Interviewer: The target is a bacterial nucleotidyltransferase, with this sequence: MKIHIDKKALAEFCRRHRIRKLAFFGSVLRDDFGPASDVDVLVEFESGARVGLIRLAGIENELSELLGRKVDLNTPGCLSPYFRDEVLREAEVVHEQA

The starting minibinder has this sequence: PPDDFDLEKQDEALEDLLNMDPEELREYIKKEGSSPDEKISEFDRAIDKAKRFADHGSPEMQSVLRKLKKVKKLIIELKN

In silico complex, binder last:
Amino acid sequence: MKIHIDKKALAEFCRRHRIRKLAFFGSVLRDDFGPASDVDVLVEFESGARVGLIRLAGIENELSELLGRKVDLNTPGCLSPYFRDEVLREAEVVHEQA
Amino acid sequence: PPDDFDLEKQDEALEDLLNMDPEELREYIKKEGSSPDEKISEFDRAIDKAKRFADHGSPEMQSVLRKLKKVKKLIIELKN
């Protein structure tokens, strides 16, 4: 992982937003991660959370503030079908509810 | 596990906003604890997010995008 993660703050963030699982993927996991790179994040929400675009974009903004980097927030259903399985396999989970 | 991203609920909520008259829309913004500028920023972020999905998305995502843009215009008109 090419960024520092405050796991306590991240766990509280996930609980507040009803995020069941949060993972990083893409360049933040690799040596080609640079100062201008966005941080690719994959989230799965709790069953029944019913998150729409306004709330999703707000969550993205809050996570960007928490990490100090621009975040590109994704869900499994919104990933490119061409890359979806590869992303799901490469992702590094940093928070997951029991 | 199911993806609980709910476009249908978002679409319905936006349609309700589009059916408001200007005074109802002002009260909506106040009830949310927002200013018109803050609400416009929320809609801009949502519009930008939807655009990242629109090329790969469903007709449902495109409907939400259209409604986001329409509500944003109404809020801009409230400022003027």

Designer: All structures and effects on binding here are computed estimates, untested by experiment.

Interviewer: What does D6S+Q10L+R52A do to the starting binder?

Designer: Predicted affinity falls sharply, and the variant cannot be placed reliably on the target. Originally, binder D6 and Q10 hydrogen-bond to the backbone of target V51 and L53, while binder R52 forms salt bridges with target E60 and D72. Leucine and alanine cannot supply those polar side-chain contacts, though no single replacement can be blamed.

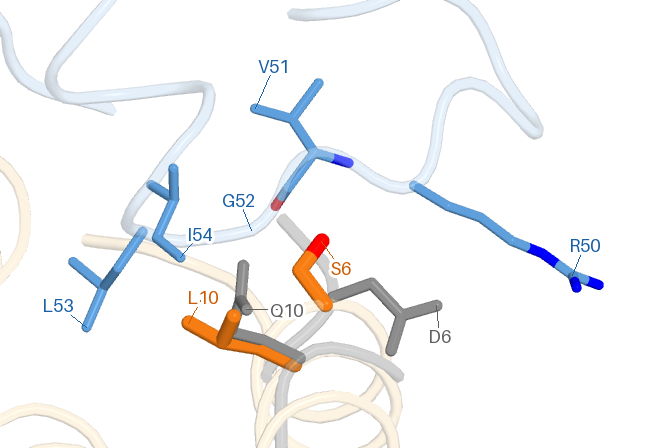
Q10L and D6S are laid onto the earlier pose near target R50 to I54, with old side chains gray, new ones orange and target residues blue. Here and below, any dashes link polar atoms that lie close in one sampled model; the discussion ignores those that don't recur across predictions.

Interviewer: What about E42Q, in the binder's third helix?

Designer: It is expected to be a much weaker binder, so the starting design remains the current lead. Binder E42 only grazes target I54, yet with glutamine there is no dependable pose. That marginal contact does not explain so large an effect.

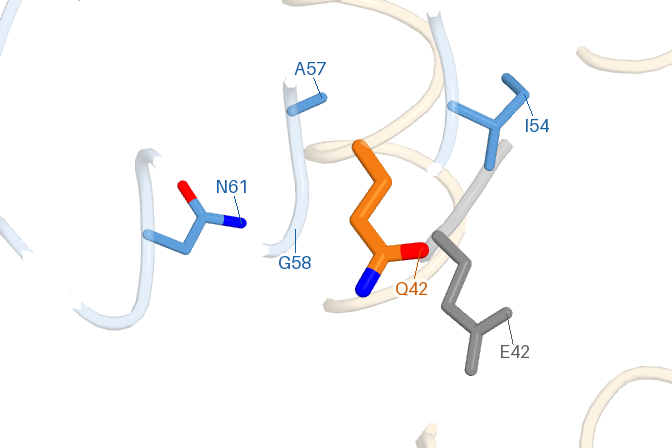
E42Q is shown beside target I54, A57, G58 and N61.

Interviewer: And Q10D+E42Q?

Designer: This pair comes out ahead in the prediction and becomes the current lead. Binder Q10 hydrogen-bonds to the backbone of target L53, whereas D10 bonds to that of both L53 and I54. These begin a target helix, where exposed backbone NH groups often suit a carboxylate. The pose shifts, and binder Q42 bonds to the backbone of target I54 and rests against A57 and G58. Since E42Q alone fares badly, its effect appears to depend on the residue at binder position 10.

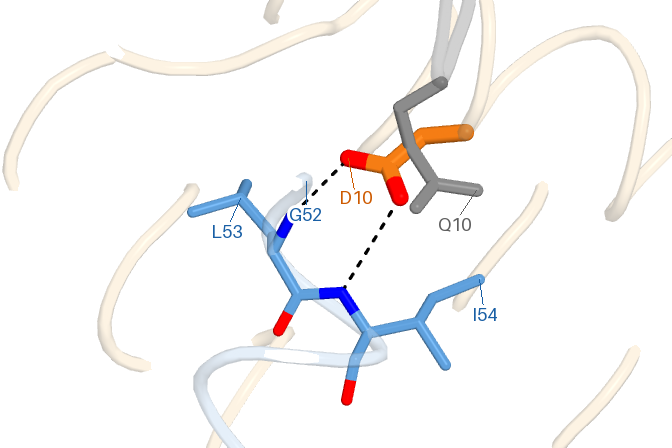
Q10D is shown with target G52, L53 and I54.

Interviewer: How does F5V fare, in the binder's opening loop?

Designer: Predicted binding is improved, and V5 joins the current lead. The phenylalanine spreads across target L53, L56, T75 and C78, while valine sits against G52 and L53. Binder P2 gains contact with target C78, although binder R45 loses some hydrogen bonds. A compact side chain may let the loop settle more comfortably.

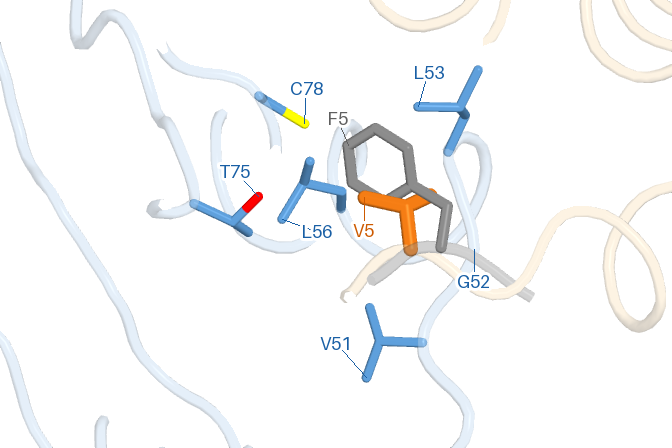
F5V is shown among target G52, L53, L56, T75 and C78.

Interviewer: What happens with D10V?

Designer: That replacement is predicted to be very damaging, and no reliable pose emerges. Valine is close to aspartate in size, but its side chain cannot accept hydrogen bonds from the backbone of target L53 and I54. This suggests that the polar bonds matter more than simply filling the space.

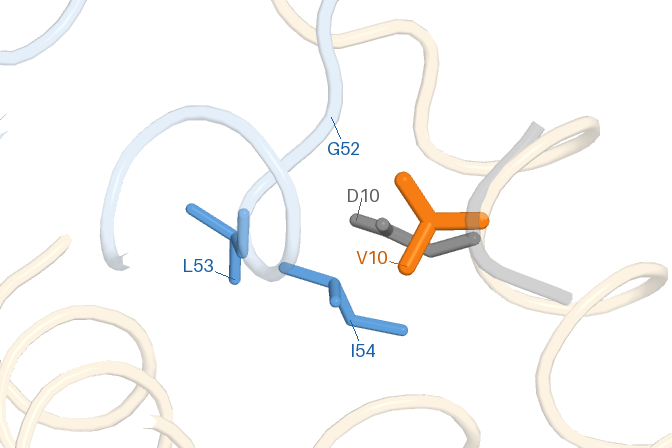
D10V is laid onto the earlier pose beside target G52, L53 and I54.

Interviewer: How about F53L+H56K, in the loop after the binder's third helix?

Designer: Predicted binding is essentially unchanged, and the current lead stays. Binder F53 touches target L53 and C78, and leucine keeps only C78. Neither histidine nor lysine at binder position 56 makes a lasting contact. Gains and losses elsewhere may offset each other, and the aromatic ring appears dispensable.

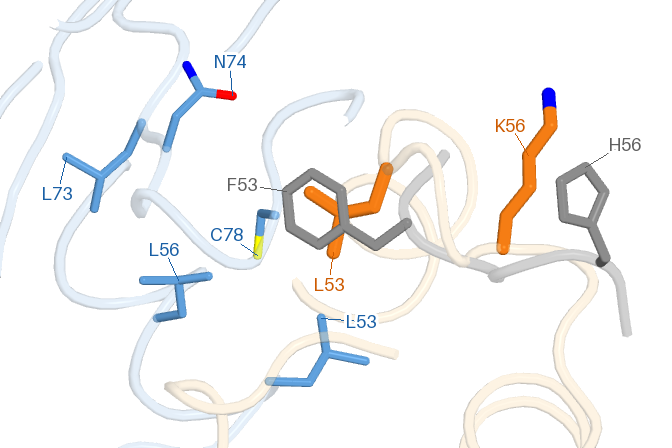
F53L and H56K are shown with target L53, L56, L73 and C78.

Interviewer: What is the effect of D4E+Q42M?

Designer: Predicted affinity drops steeply. Binder D4 hydrogen-bonds to target T75 and the backbone of G77, but the longer glutamate only brushes G77. Methionine at binder position 42 still meets target G58 but loses the bond to the I54 backbone. Two polar attachments go together, and either loss could matter.

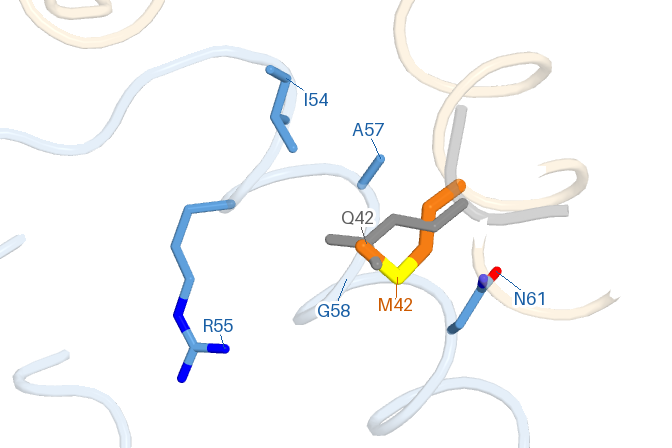
Q42M is shown near target I54, A57, G58 and N61.

Interviewer: Where does V5P+R52K+F53L land?

Designer: Far behind the current lead in the prediction. Binder K52 keeps the salt bridge to target D72, and F53L is tolerated in the earlier pair, so suspicion falls on the proline. It trades target G52 for C78, while binder P2 loses its packing and binder D4 its bond to target T75. A rigid ring may distort the loop, but this variant does not isolate that effect.

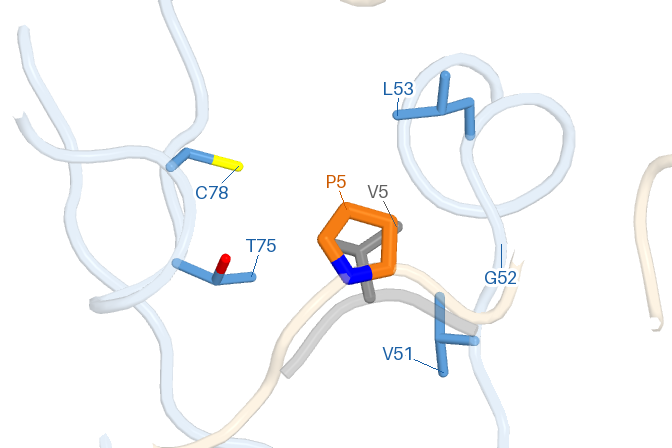
V5P is shown with target G52, L53, T75 and C78.

Interviewer: What about L7A+E8K+E12H, all in the binder's first helix?

Designer: Predicted binding is greatly reduced. Binder L7 leans on target L53, a contact that alanine does not maintain. The pose moves, and binder D10 loses its bond to the backbone of target I54. Binder positions 8 and 12 have no consistent target contact before or after, though removing their negative charges could also contribute.

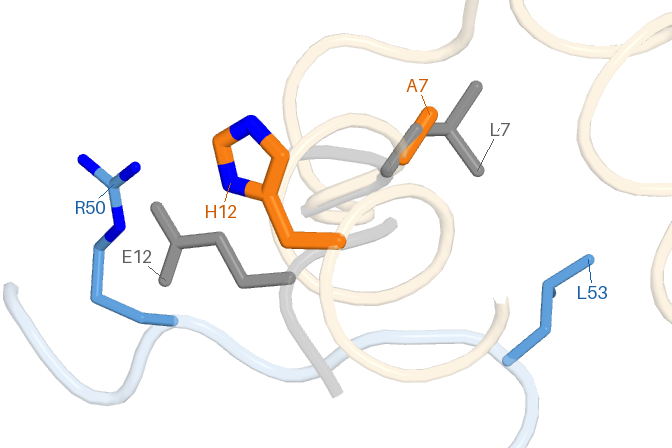
L7A and E12H are shown with target R50 and L53.

Interviewer: And S41L+G57D?

Designer: The pair is predicted to be tolerated, with no clear gain, and is not carried forward. Leucine exchanges binder S41's hydrogen bond to target N61 for packing on that residue, and binder R45 picks up a bond to it, perhaps compensating. Binder position 57 does not engage the target in either form.

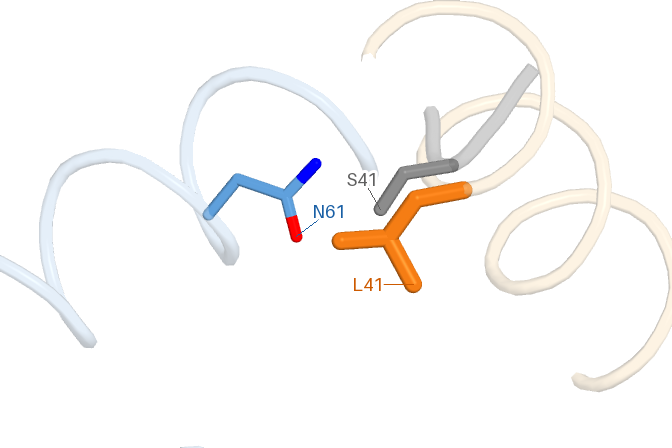
S41L is shown beside target N61.

Interviewer: How does P2H+D6Q compare?

Designer: It is expected to be a weaker binder. Binder P2 lies against target G77 and C78, whereas histidine hardly reaches G77. Glutamine at binder position 6 retains the backbone pairing with target V51 and the packing on target R50, but being neutral it gives up the R50 salt bridge. Both losses plausibly count.

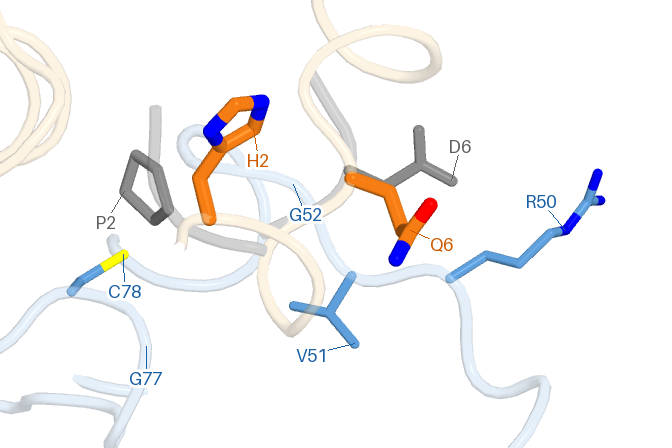
D6Q and P2H are shown with target R50, V51, G77 and C78.

Interviewer: What comes of D4S+D10H+L14M?

Designer: Predicted affinity falls a long way, leaving no trustworthy pose. In the current lead, binder D4 bonds to target T75 and G77, binder D10 to target L53 and I54, and binder L14 touches target I54. Removing both aspartates is a likely cause, but the methionine's share is unknown.

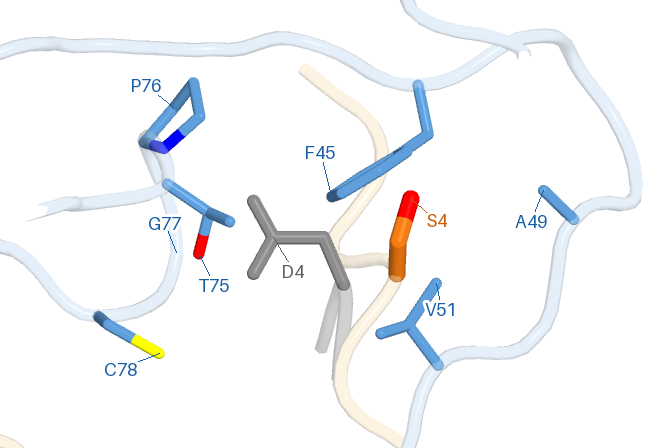
D4S is shown near target V51, T75, G77 and C78.

Interviewer: What does D6Y+K9D+Q42S do?

Designer: It comes out far behind in the prediction. Tyrosine keeps the backbone pairing with target V51, and the salt bridge to target R50 moves from binder position 6 to 9. The short serine bonds to target N61 instead of the I54 backbone and loses the packing on A57 and G58. The new contacts apparently do not make up for the old.

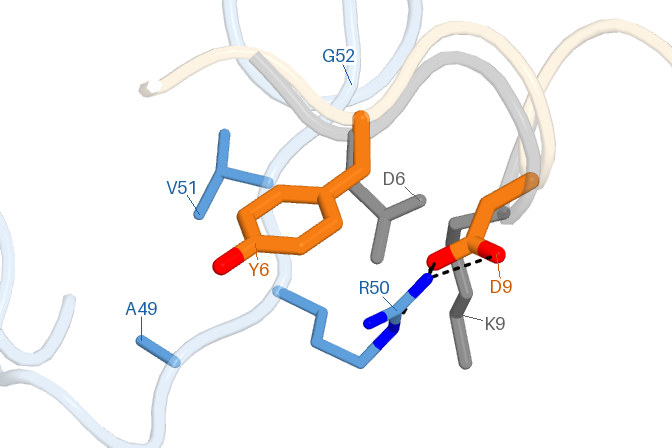
D6Y and K9D are shown along target A49 to G52.

Interviewer: How about E12Y+R45Q?

Designer: These replacements are predicted to be strongly damaging. Binder R45 lies against target A57 and forms a salt bridge with target E60, while glutamine only skims that helix. Binder S41 also loses its bond to target N61. Binder position 12 has no stable contact either way, so the lost arginine is the more visible explanation, though an unproven one.

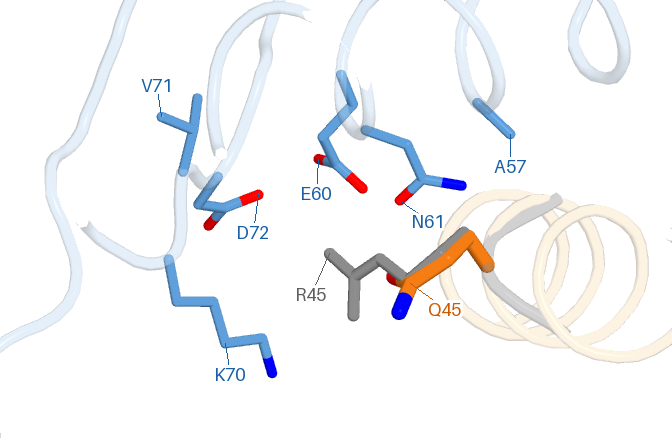
R45Q is shown with target A57, E60, N61 and K70.

Interviewer: What about A54P by itself?

Designer: Predicted binding stays about level, so the current lead keeps its alanine. That binder loop residue makes no regular contact, while proline reaches target C78 and P81. The added packing brings no evident benefit.

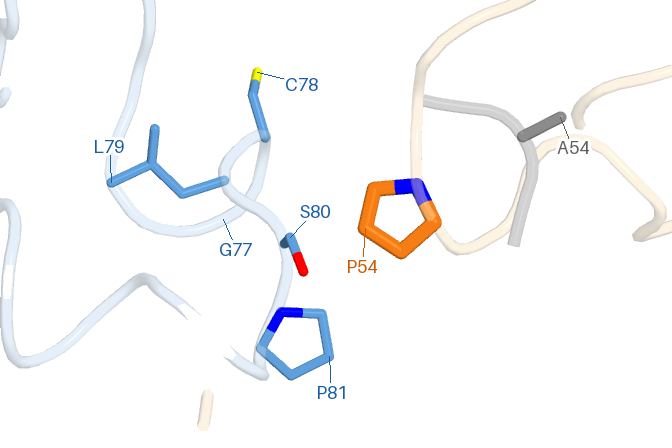
A54P is shown near target C78 and P81, with the old binder laid onto the new pose.

Interviewer: And D4N+D10Y?

Designer: This is expected to be a far weaker binder, with no convincing placement on the target. Asparagine removes the charge beside target T75 and G77, and tyrosine puts a bulky ring where aspartate meets the backbone of target L53 and I54. The outcome fits a need for binder D10, but says little about D4N alone.

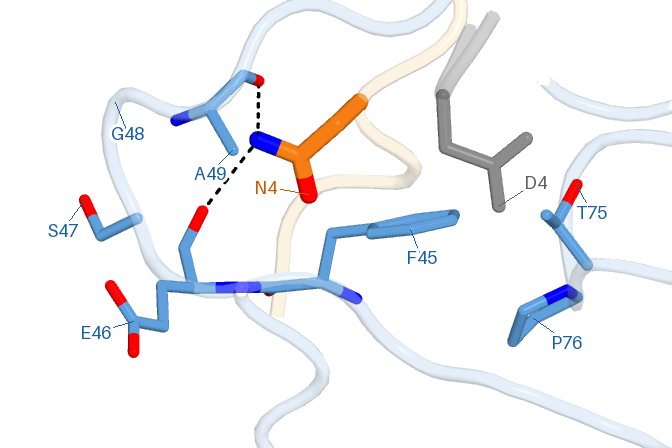
D4N is shown near target F45 to A49, T75 and P76.

Interviewer: What happens with A13I+F43Y+F53V?

Designer: Predicted affinity rises, and all three enter the current lead. Binder A13 has no persistent contact, but isoleucine reaches target I54, and binder D10 now packs there too. Binder Y43 keeps phenylalanine's contact with target I54, while binder V53 keeps target C78 and lets go of target L53. Fuller burial of the hydrophobic target I54 is a reasonable explanation, though the credit belongs to the combination.

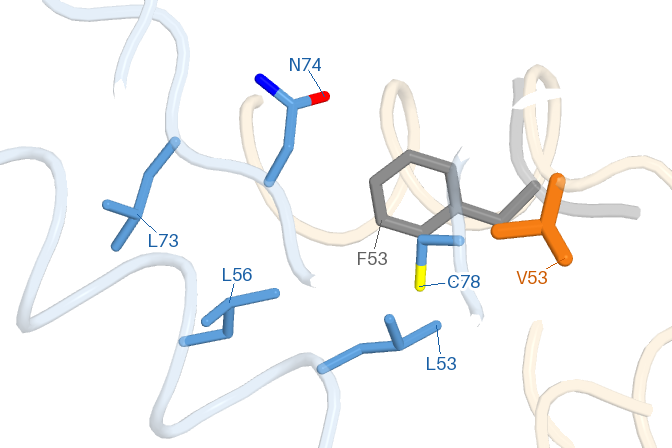
F53V is shown with target L53, L56, L73 and C78.

Interviewer: How does D4Q+V5L+A46S fare?

Designer: Predicted binding is much reduced. Glutamine loses binder D4's bonds to target T75 and G77. The larger leucine extends to target C78, while binder P2 moves from target G77 and C78 to P76. Serine adds a bond to the backbone of target L53, where alanine only packs, but this seemingly cannot offset the rearranged loop.

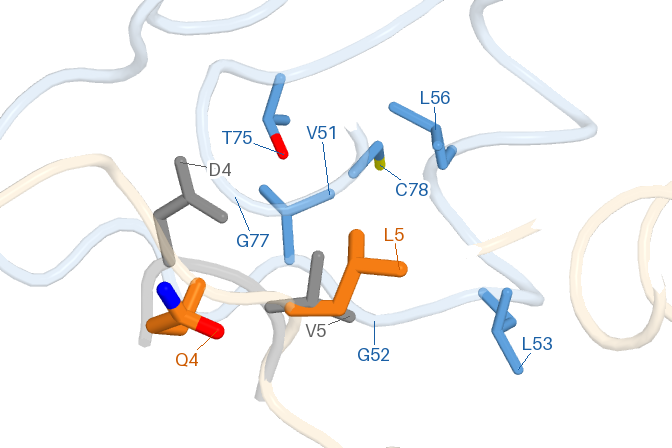
V5L and D4Q are shown with target G52, L53, T75, G77 and C78.

Interviewer: Which design is best overall?

Designer: The one carrying F5V+Q10D+A13I+E42Q+F43Y+F53V. It comes out far ahead of the start in the prediction, and its interface is modelled with confidence.

Its sequence is: PPDDVDLEKDDEILEDLLNMDPEELREYIKKEGSSPDEKISQYDRAIDKAKRVADHGSPEMQSVLRKLKKVKKLIIELKN

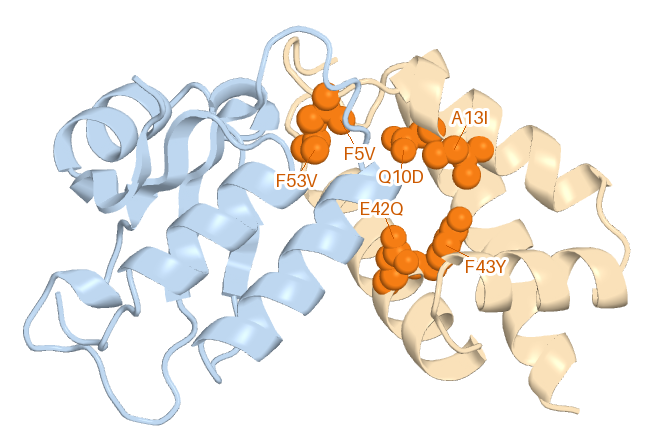
The final complex shows the target in pale blue and the binder in pale orange, with side chains that differ from the start as orange spheres.

Interviewer: What does this target want from a binder?

Designer: The predictions favor polar side chains that meet the target's exposed backbone, surrounded by hydrophobic packing. The clearest case is aspartate at binder position 10, bonding to target L53 and I54, with glutamine at binder position 42 as its partner. Binder L7, A46 and M61 cover the side chain of target L53, and binder I13, L14, Y43 and L68 cover target I54.

In the binder's opening loop, they favor valine over phenylalanine at position 5. With less certainty, because the evidence comes from combined replacements, they favor binder P2 against target G77 and C78, binder D4 bonding to target T75 and G77, and binder D6 pairing with target R50. Positive side chains at binder positions 45, 49 and 52 complement target E60 and D72. Binder positions 41, 53, 54, 56 and 57 appear more permissive.

The predictions disfavor valine at binder position 10, and Q42 without D10. They also go against combinations that put a ring at binder position 10, replace D4 or D6, place proline or leucine at 5, shorten L7, swap Q42 for methionine or serine, or neutralize R45.